# Side-chain requirements of a minibinder for giant hemoglobin subunit A2

The target is the major globin subunit A2 of an extracellular giant hemoglobin from Sedentaria, a group of annelid worms.

Target sequence: MKSLIVFACLVAYAAADCTSLNRLLVKRQWAEAYGEGTNRELLGNRIWEDLFANMPDARGLFSRVNGNDIDSSEFQAHSLRVLGGLDMCVASLDDVPVLNALLARLNSQHDSRGIPAAGYPAFVASAISAVRATVGARSFDNDAWNSCMNQIVSGISG

The site combines an exposed helical face with a nearby loop. It is examined here through a ranked series of variants of a helical, 64-residue minibinder.

Starting binder sequence: MDKLVRKVFNRYVELGKVDLIKTDEEKKRFARYLADEAVKQGLLAPKYYEKNRQAILKELRERQ

Predicted complex (target, then binder):
């Protein structure tokens, strides 16, 4: 019989939570990266460039917003809407009932779009990479971002 | 610990944010964050980053 103890230990270790410290760090680093004005467009560009580099087939999901030209006004407007949604989720990390309601609404909005299951984790990885590039690798807290973004992705993907 | 870094640390204490820091790993993560923020905000010259990161970590460990 294979040892269940090894599996349970790996599951327990990987189950790091979006704790109060992690929420504090994510909120502070998101505020720095998100900024205002053109900073939000720059953050978005980093996200989409990373996503499309790592998952080129994802670009087709954005044809209705001109995904072939991320510098276009249509795509930039889309990018700002996505960042605004993420900003609302980050702002609500400390209020789980509100966060869950936001995530349920976002899940309902995305279910009909045919997004592959790998798309949400890929977007999260690109968002994490973009924030890290913006705030600097020394300052960036991988544990905080991974744990809290996993909570957000789980709620959206259902 | 640098005087300006001490002021920032004390503000986190006053706001109850240091109480969120439970494990030694969390103390290390917070010390890194705070020292780097101090450098980014111009409160601490970059060459004093490591000395102050270690001083913050020591303070967190002693407050257990």
């Amino acid at each position: 019989m294979k040892s269940l103890i090894v599996f349970a230990c790996l599951v327990a270790y990987a189950a790091a939570d979006c704790t109060s410290l992690n929420r504090l760090l994510v909120k502070r680093q998101w505020a720095e990266a998100y900024g205002e004005g053109t900073n939000r467009e720059l953050l978005g560009n980093r996200i989409w460039e990373d996503l499309f580099a790592n998952m080129p087939d994802a670009r087709g999901l954005f044809s209705r917003v001109n995904g072939n030209d991320i510098d276009s006004s249509e795509f930039q407007a889309h990018s700002l809407r996505v960042l605004g949604g993420l900003d609302m989720c980050v702002a609500s990390l400390d209020d789980v009932p509100v966060l869950n309601a936001l995530l349920a609404r976002l899940n309902s909005q995305h279910d009909s779009r045919g997004i592959p299951a790998a798309g949400y984790p890929a977007f999260v990885a690109s968002a994490i990479s973009a924030v890290r590039a913006t705030v600097g690798a020394r300052s960036f807290d991988n544990d905080a971002w991974n744990s809290c973004m996993n909570q957000i992705v789980s709620g959206i993907s259902g | 610990m640098d005087k300006l870094v001490r002021k920032v640390f004390n503000r986190y204490v006053e706001l109850g944010k240091v109480d969120l820091i439970k494990t030694d790993e969390e103390k290390k993560r917070f010390a890194r964050y705070l020292a780097d923020e101090a450098v980014k905000q111009g409160l601490l010259a970059p060459k004093y980053y490591e000395k102050n990161r270690q001083a913050i970590l020591k303070e967190l460990r002693e407050r257990q």

On the target, the helical face presents Ser20, Leu21, Asn22, Leu24, Leu25, Arg28 and Glu32. The loop includes Arg138, Ser139, Phe140 and Asp141, and is flanked by Val135, Asp143 and Ala144. The starting binder meets both surfaces mainly through its second helix.

Every structure and binding outcome described here comes from computation, not experiment. Each step is compared with the reference, meaning the best design so far, which is initially the starting binder.

## The second helix and the loop before it

Step 1 introduces L20E+Y33W+D36T, and the variant is predicted to bind far more weakly. In the reference, binder Leu20 rests against target Ser20, binder Tyr33 lies on target Leu25 and Arg28, and binder Asp36 forms a salt bridge with target Arg138 and a hydrogen bond with Ser139. The variant has no reliable pose. Threonine cannot replace the charge of aspartate, but the three mutations cannot be judged separately.

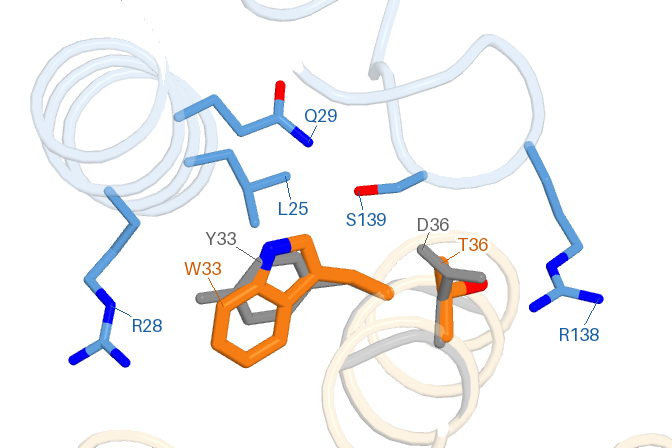
Y33W and D36T, overlaid on the reference pose near target Leu25, Arg28, Arg138 and Ser139, with old side chains in gray, new ones in orange and target residues in blue. Only one of the repeated predictions is pictured each time, with dashes for its possible hydrogen bonds; the text follows the consensus of the predictions, so the two can differ.

In step 2, R32Q+D36H+K40H has a strongly negative predicted effect. Binder Arg32, Asp36 and Lys40 pair with target Asp141, Arg138 and Glu32, respectively. Their replacements are largely neutral, and no dependable complex emerges, which suggests that these complementary charges matter as a group.

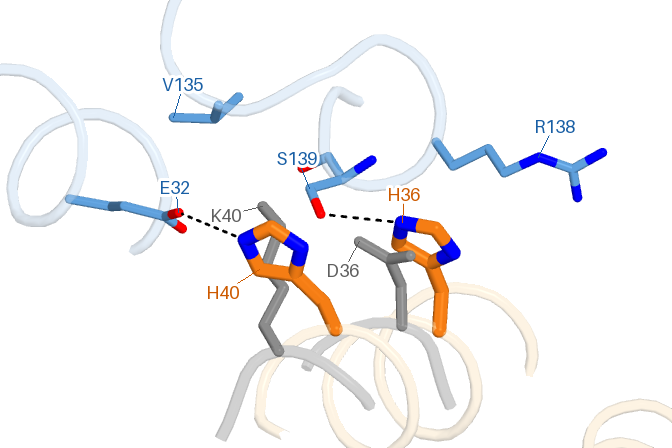
K40H and D36H beside target Glu32, Val135, Arg138 and Ser139.

Step 3 tests K17M alone, and predicted binding is greatly reduced. Lys17, in the binder loop before the second helix, only grazes target Leu24, and the methionine variant cannot be placed with confidence. So slight a contact does not explain so large a loss.

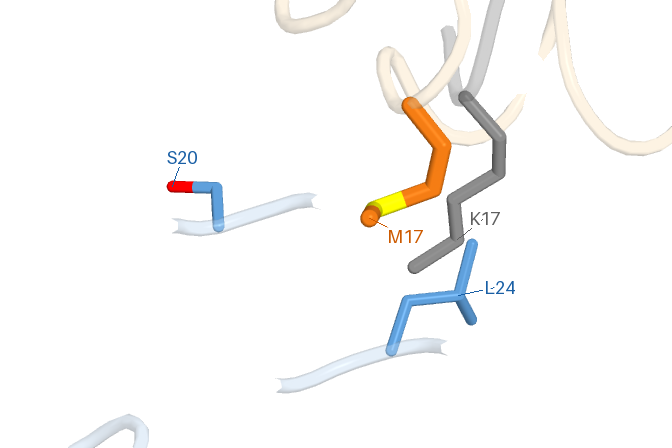
K17M near target Ser20 and Leu24.

## The leucine patch and the surroundings of target Arg138

With Y33F+P46E, step 4 is predicted to bind more tightly and becomes the reference. Binder Phe33 gives up the tyrosine's hydrogen bond to target Arg28 but stays against Leu25 and Arg28. In the binder's third helix, Pro46 has no lasting contact, whereas Glu46 forms a salt bridge with target Arg138. The added charge pair is a plausible source of the gain, although neither mutation is made alone.

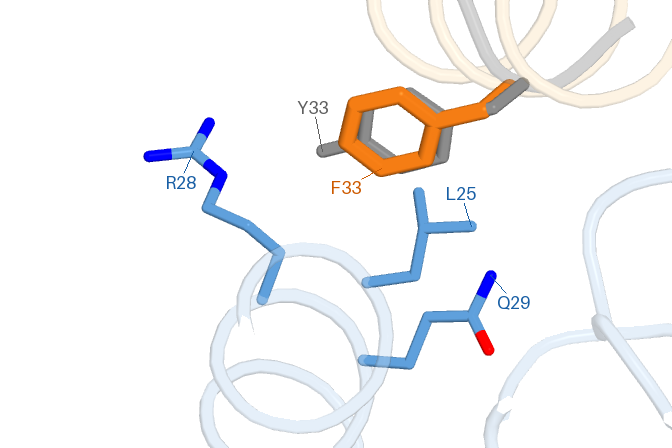
Y33F beside target Leu25, Arg28 and Gln29.

Step 5 changes the same positions with F33R+E46Q and is far inferior by the score. The binder loses both the ring that covers target Leu25 and the charge that pairs with target Arg138, and its placement becomes uncertain. An arginine at position 33 could also be repelled by target Arg28.

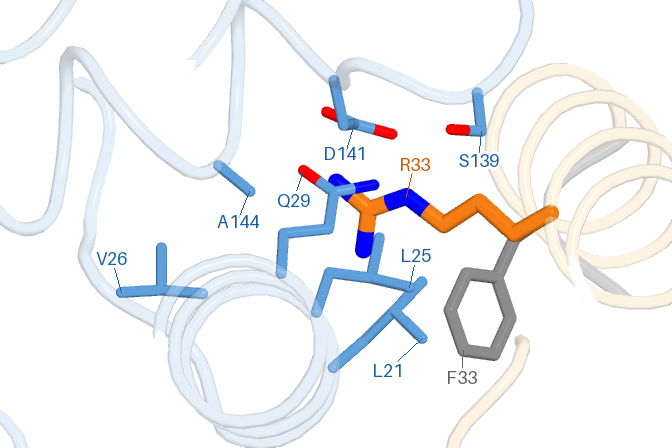
F33R, overlaid on the reference pose, with target Leu21, Leu25, Gln29 and Asp141 among the residues drawn.

Y49Q, in step 6, is predicted to weaken binding sharply. Tyr49 of the binder's third helix leans on target Arg138, while glutamine makes no persistent contact. The pose shifts, bringing binder Phe30 onto target Leu21. At the same time, binder Arg32 loses its hydrogen bond to the target Arg138 backbone, and binder Arg29 and Asp36 lose their packing against target Asp141 and Ser139, respectively. The tyrosine therefore appears to help seat the binder along the whole loop.

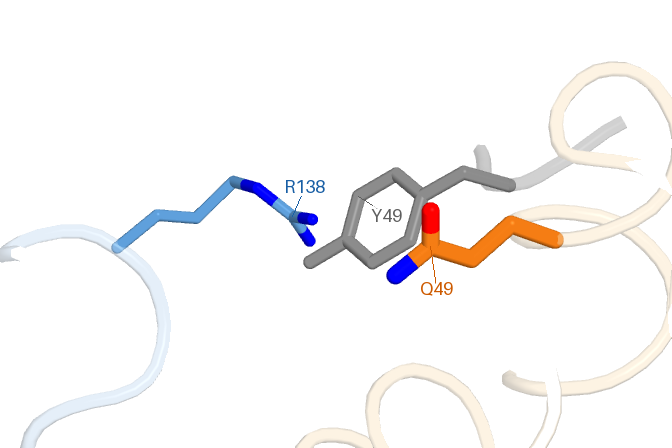
Y49Q next to target Arg138.

For V39Y, in step 7, the predicted effect is strongly negative. Val39, on the binder's second helix, makes only marginal contact with target Arg138, and the variant has no well-defined pose. A large ring may crowd the side chains gathered around that arginine, though the contacts do not establish this.

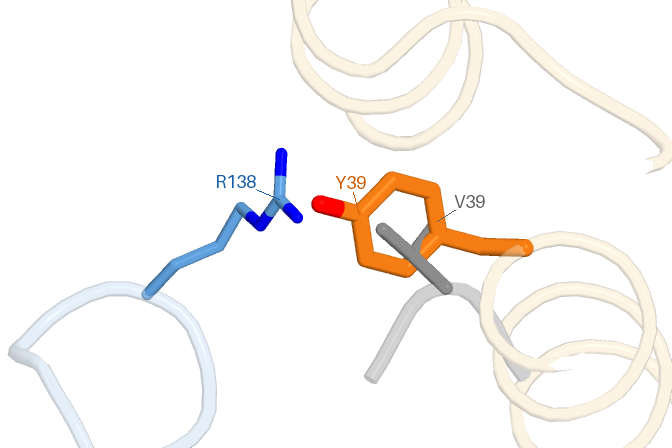
V39Y, overlaid on the reference pose beside target Arg138.

Step 8 introduces Y49E, which greatly reduces predicted binding. Binder Glu49 does form a salt bridge with target Arg138, but the tyrosine's packing is gone, and binder Arg29 no longer lies against target Asp141. Together with step 6, this suggests that position 49 needs a broad aromatic surface against the arginine, for which an opposite charge is no substitute.

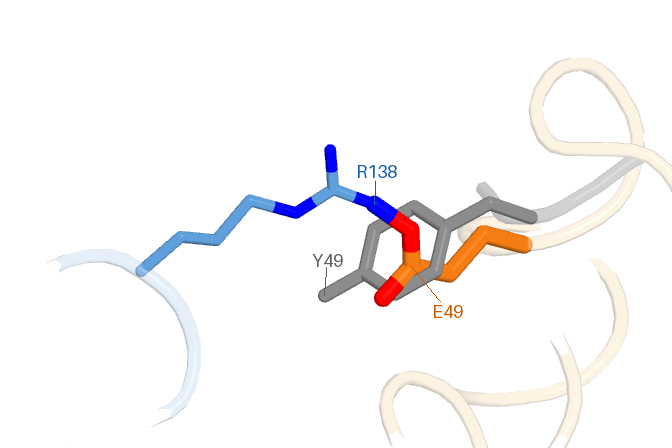
Y49E next to target Arg138.

The variant of step 9, Y12R+R32K+V39A, is predicted to bind much more weakly. In the reference, Tyr12 of the binder's first helix covers target Leu24, and binder Arg32 links target Asp141 to the backbone of Arg138. Lysine keeps the charge but lacks the branched guanidinium group suited to such a link, while alanine trims the binder's edge near target Arg138. With no trustworthy pose, the cause remains unassigned.

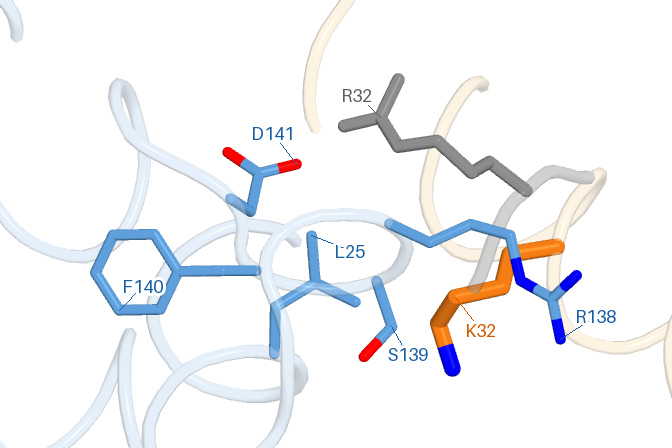
R32K, overlaid on the reference pose near target Leu25 and the loop from Arg138 to Asp141.

Step 10 combines L20Y+F33W+V39D and is markedly inferior by the score. The mutations enlarge the binder side chains facing target Ser20 and Leu25 and add an acid near target Arg138. No convincing complex results. Tryptophan may be too bulky at position 33, but here, as in step 1, other mutations accompany it.

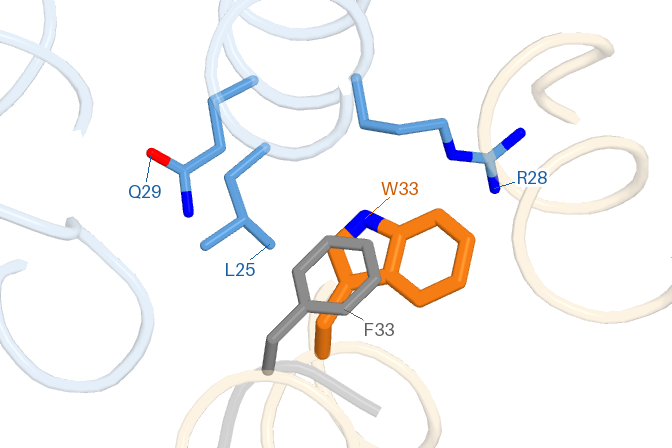
F33W, overlaid on the reference pose beside target Leu25, Arg28 and Gln29.

## The charges facing target Glu32 and Arg138

In step 11, E46K is predicted to weaken binding substantially. The salt bridge from binder Glu46 to target Arg138 disappears, and lysine finds no stable partner. This single mutation supports a role for negative charge at position 46, although repulsion between lysine and arginine could add to the loss.

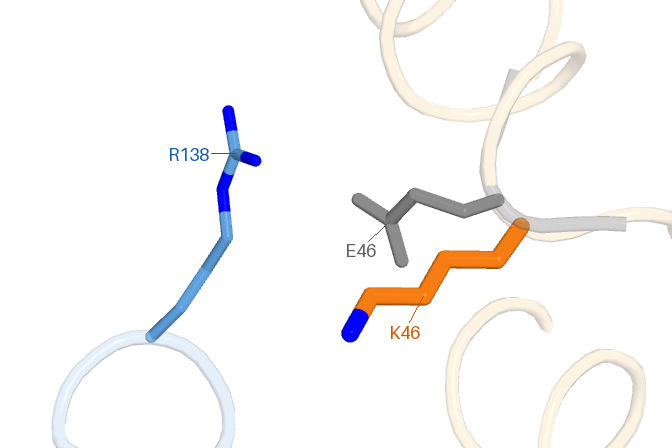
E46K near target Arg138.

Step 12 makes Y12Q+K40E, and predicted binding is severely reduced. Binder Lys40 ordinarily pairs with target Glu32 and donates hydrogen bonds to target Ser139 and the Val135 backbone. Glutamate cannot donate these bonds and would face a like charge. The variant's pose is unresolved, and removing the binder Tyr12 ring from target Leu24 may also contribute.

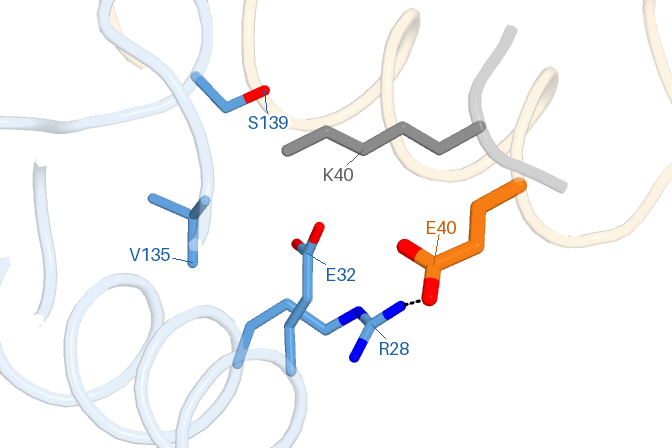
K40E among target Arg28, Glu32, Val135 and Ser139.

E46N, in step 13, has a large negative predicted effect. A shorter, neutral amide replaces the carboxylate paired with target Arg138, leaving the binder without a reliable placement. Since asparagine brings no charge repulsion, the result suggests that the glutamate is valuable in itself.

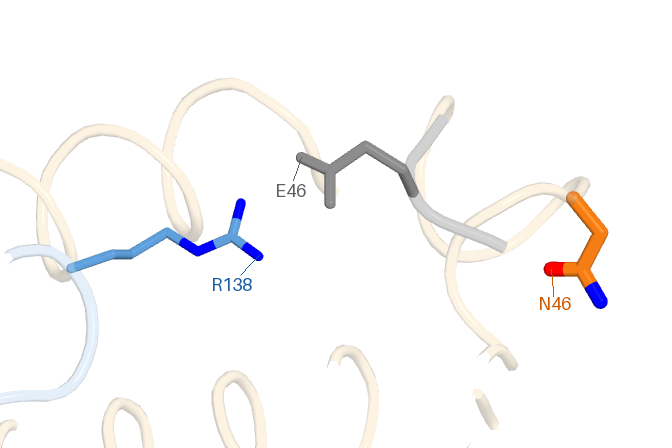
E46N, overlaid on the reference pose near target Arg138.

With K40D+E46K+Y49F, step 14 is predicted to bind far more weakly. The binder charges facing target Glu32 and Arg138 are both reversed, so attractions would become repulsions, and no credible pose is found. Phenylalanine retains the ring at binder position 49, but this combination cannot show whether the hydroxyl is dispensable.

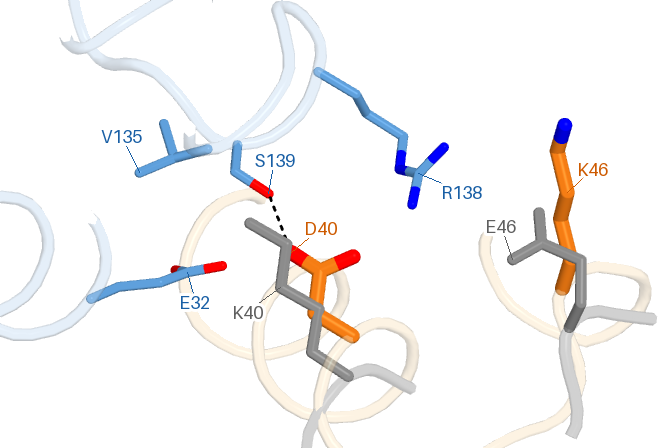
K40D and E46K with target Glu32, Val135, Arg138 and Ser139.

## The target helix from Ser20 to Arg28

Step 15 applies K17M to the reference carrying Y33F+P46E. Predicted binding is improved, and the mutation is kept. Binder Lys17 in this background already rests on target Leu24, and methionine, flexible but nonpolar, contacts both Leu24 and Ser20. Binder Phe30 gains contact with target Leu21, while binder Leu20 draws back from target Ser20. The contrast with step 3 shows that the predicted effect depends on the background. Perhaps the mutations of step 4 position the binder so that methionine can use this hydrophobic surface.

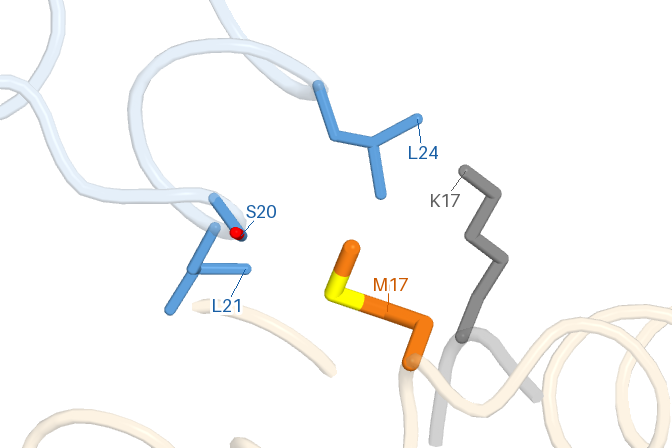
K17M beside target Ser20, Leu21 and Leu24.

R29K, in step 16, is inferior by the score. Like the arginine, binder Lys29 hydrogen bonds to target Asn22 and pairs with Asp141, and it also lies against target Leu21, Leu25 and Asp141. Farther along the second helix, however, binder Lys40 loses its hydrogen bond to target Ser139. A locally conservative exchange may thus disturb how the rest of the helix sits.

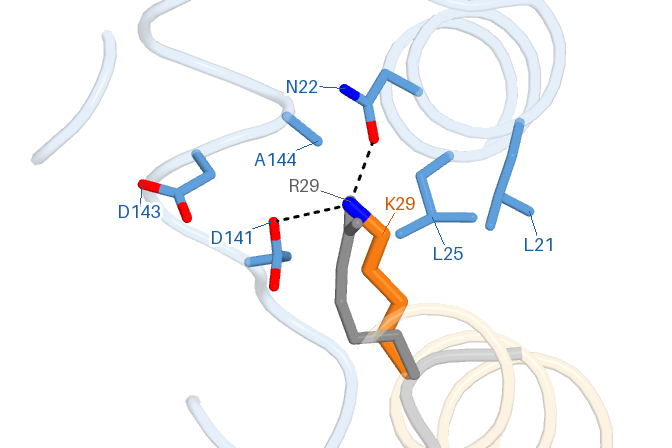
R29K with target Leu21, Asn22, Leu25, Asp141 and Asp143.

Step 17 introduces L20K+E25N+E37D, which is predicted to strengthen binding and becomes the reference. Binder Lys20 only brushes target Ser20, as the leucine does. Binder Asn25 comes into faint contact with target Asp143, where Glu25 has no steady partner. Binder Asp37 preserves the salt bridge to target Arg28 that Glu37 makes in the preceding reference. Removing an acid near target Asp143 may ease repulsion, but these small contact changes do not clearly explain the gain.

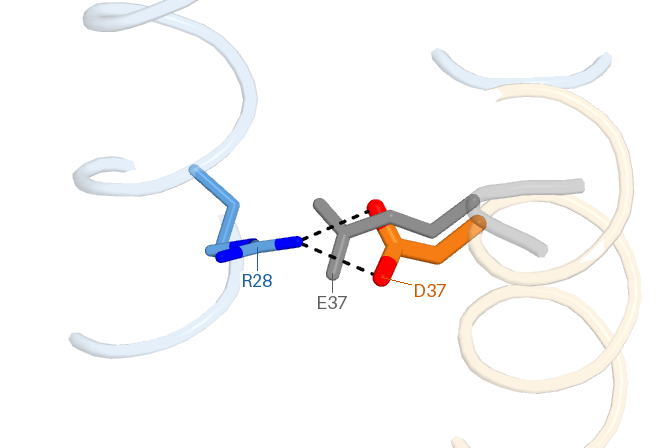
E37D next to target Arg28.

In step 18, F33W+K40E+E46G greatly reduces predicted binding. Binder Phe33 by now spans target Leu24, Leu25 and Arg28. The variant enlarges that ring, reverses the charge facing target Glu32 and removes a partner of target Arg138. Its pose is indeterminate, and any of these changes could contribute.

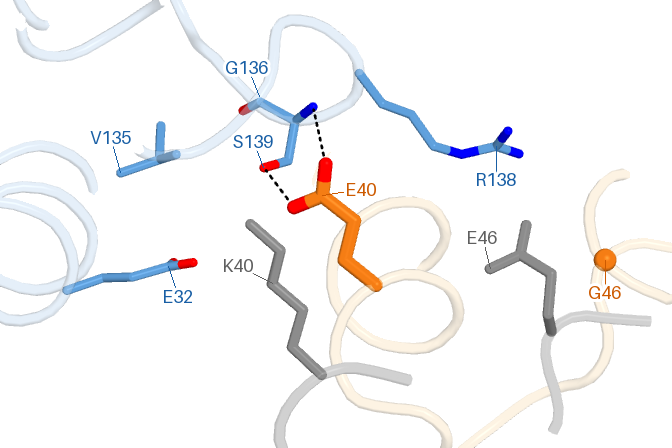
K40E and E46G with target Glu32, Val135, Arg138 and Ser139.

## The interface as a whole

The best design is that of step 17, which carries K17M+L20K+E25N+Y33F+E37D+P46E. It is predicted to bind far more tightly than the starting binder, and its interface is modelled with confidence.

Final binder sequence: MDKLVRKVFNRYVELGMVDKIKTDNEKKRFARFLADDAVKQGLLAEKYYEKNRQAILKELRERQ

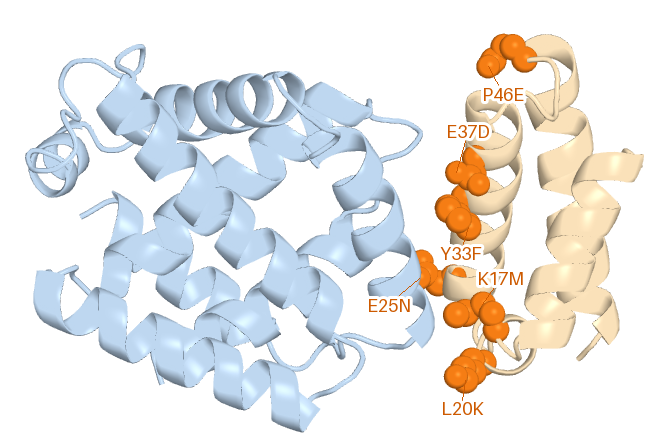
The final complex, with the target in pale blue, the binder in pale orange and the side chains that differ from the start as orange spheres.

Along the target loop, the predictions favor closely matched charges. Binder Arg29 and Arg32 engage target Asp141, while binder Asp36 and Glu46 pair with target Arg138 and binder Tyr49 supplies a ring against it. Binder Lys40 connects target Glu32, Val135 and Ser139, and an acid at binder position 37 meets target Arg28. Single mutations support the choices at positions 29, 46 and 49, whereas the others rest on contacts and combined mutations.

Over target Leu21, Leu24 and Leu25, the predictions favor the aromatic and nonpolar surfaces of binder Tyr12, Met17, Phe30 and Phe33, with methionine helping only in the background that contains Phe33 and Glu46. They disfavor lysine at binder position 29, tyrosine at 39, loss of the acid at 46, and glutamine or glutamate at 49. Acids at 40 and tryptophan or arginine at 33 also appear best avoided, though these occur only in combinations. An added salt bridge is not enough to improve predicted binding at this site when it comes at the cost of useful packing.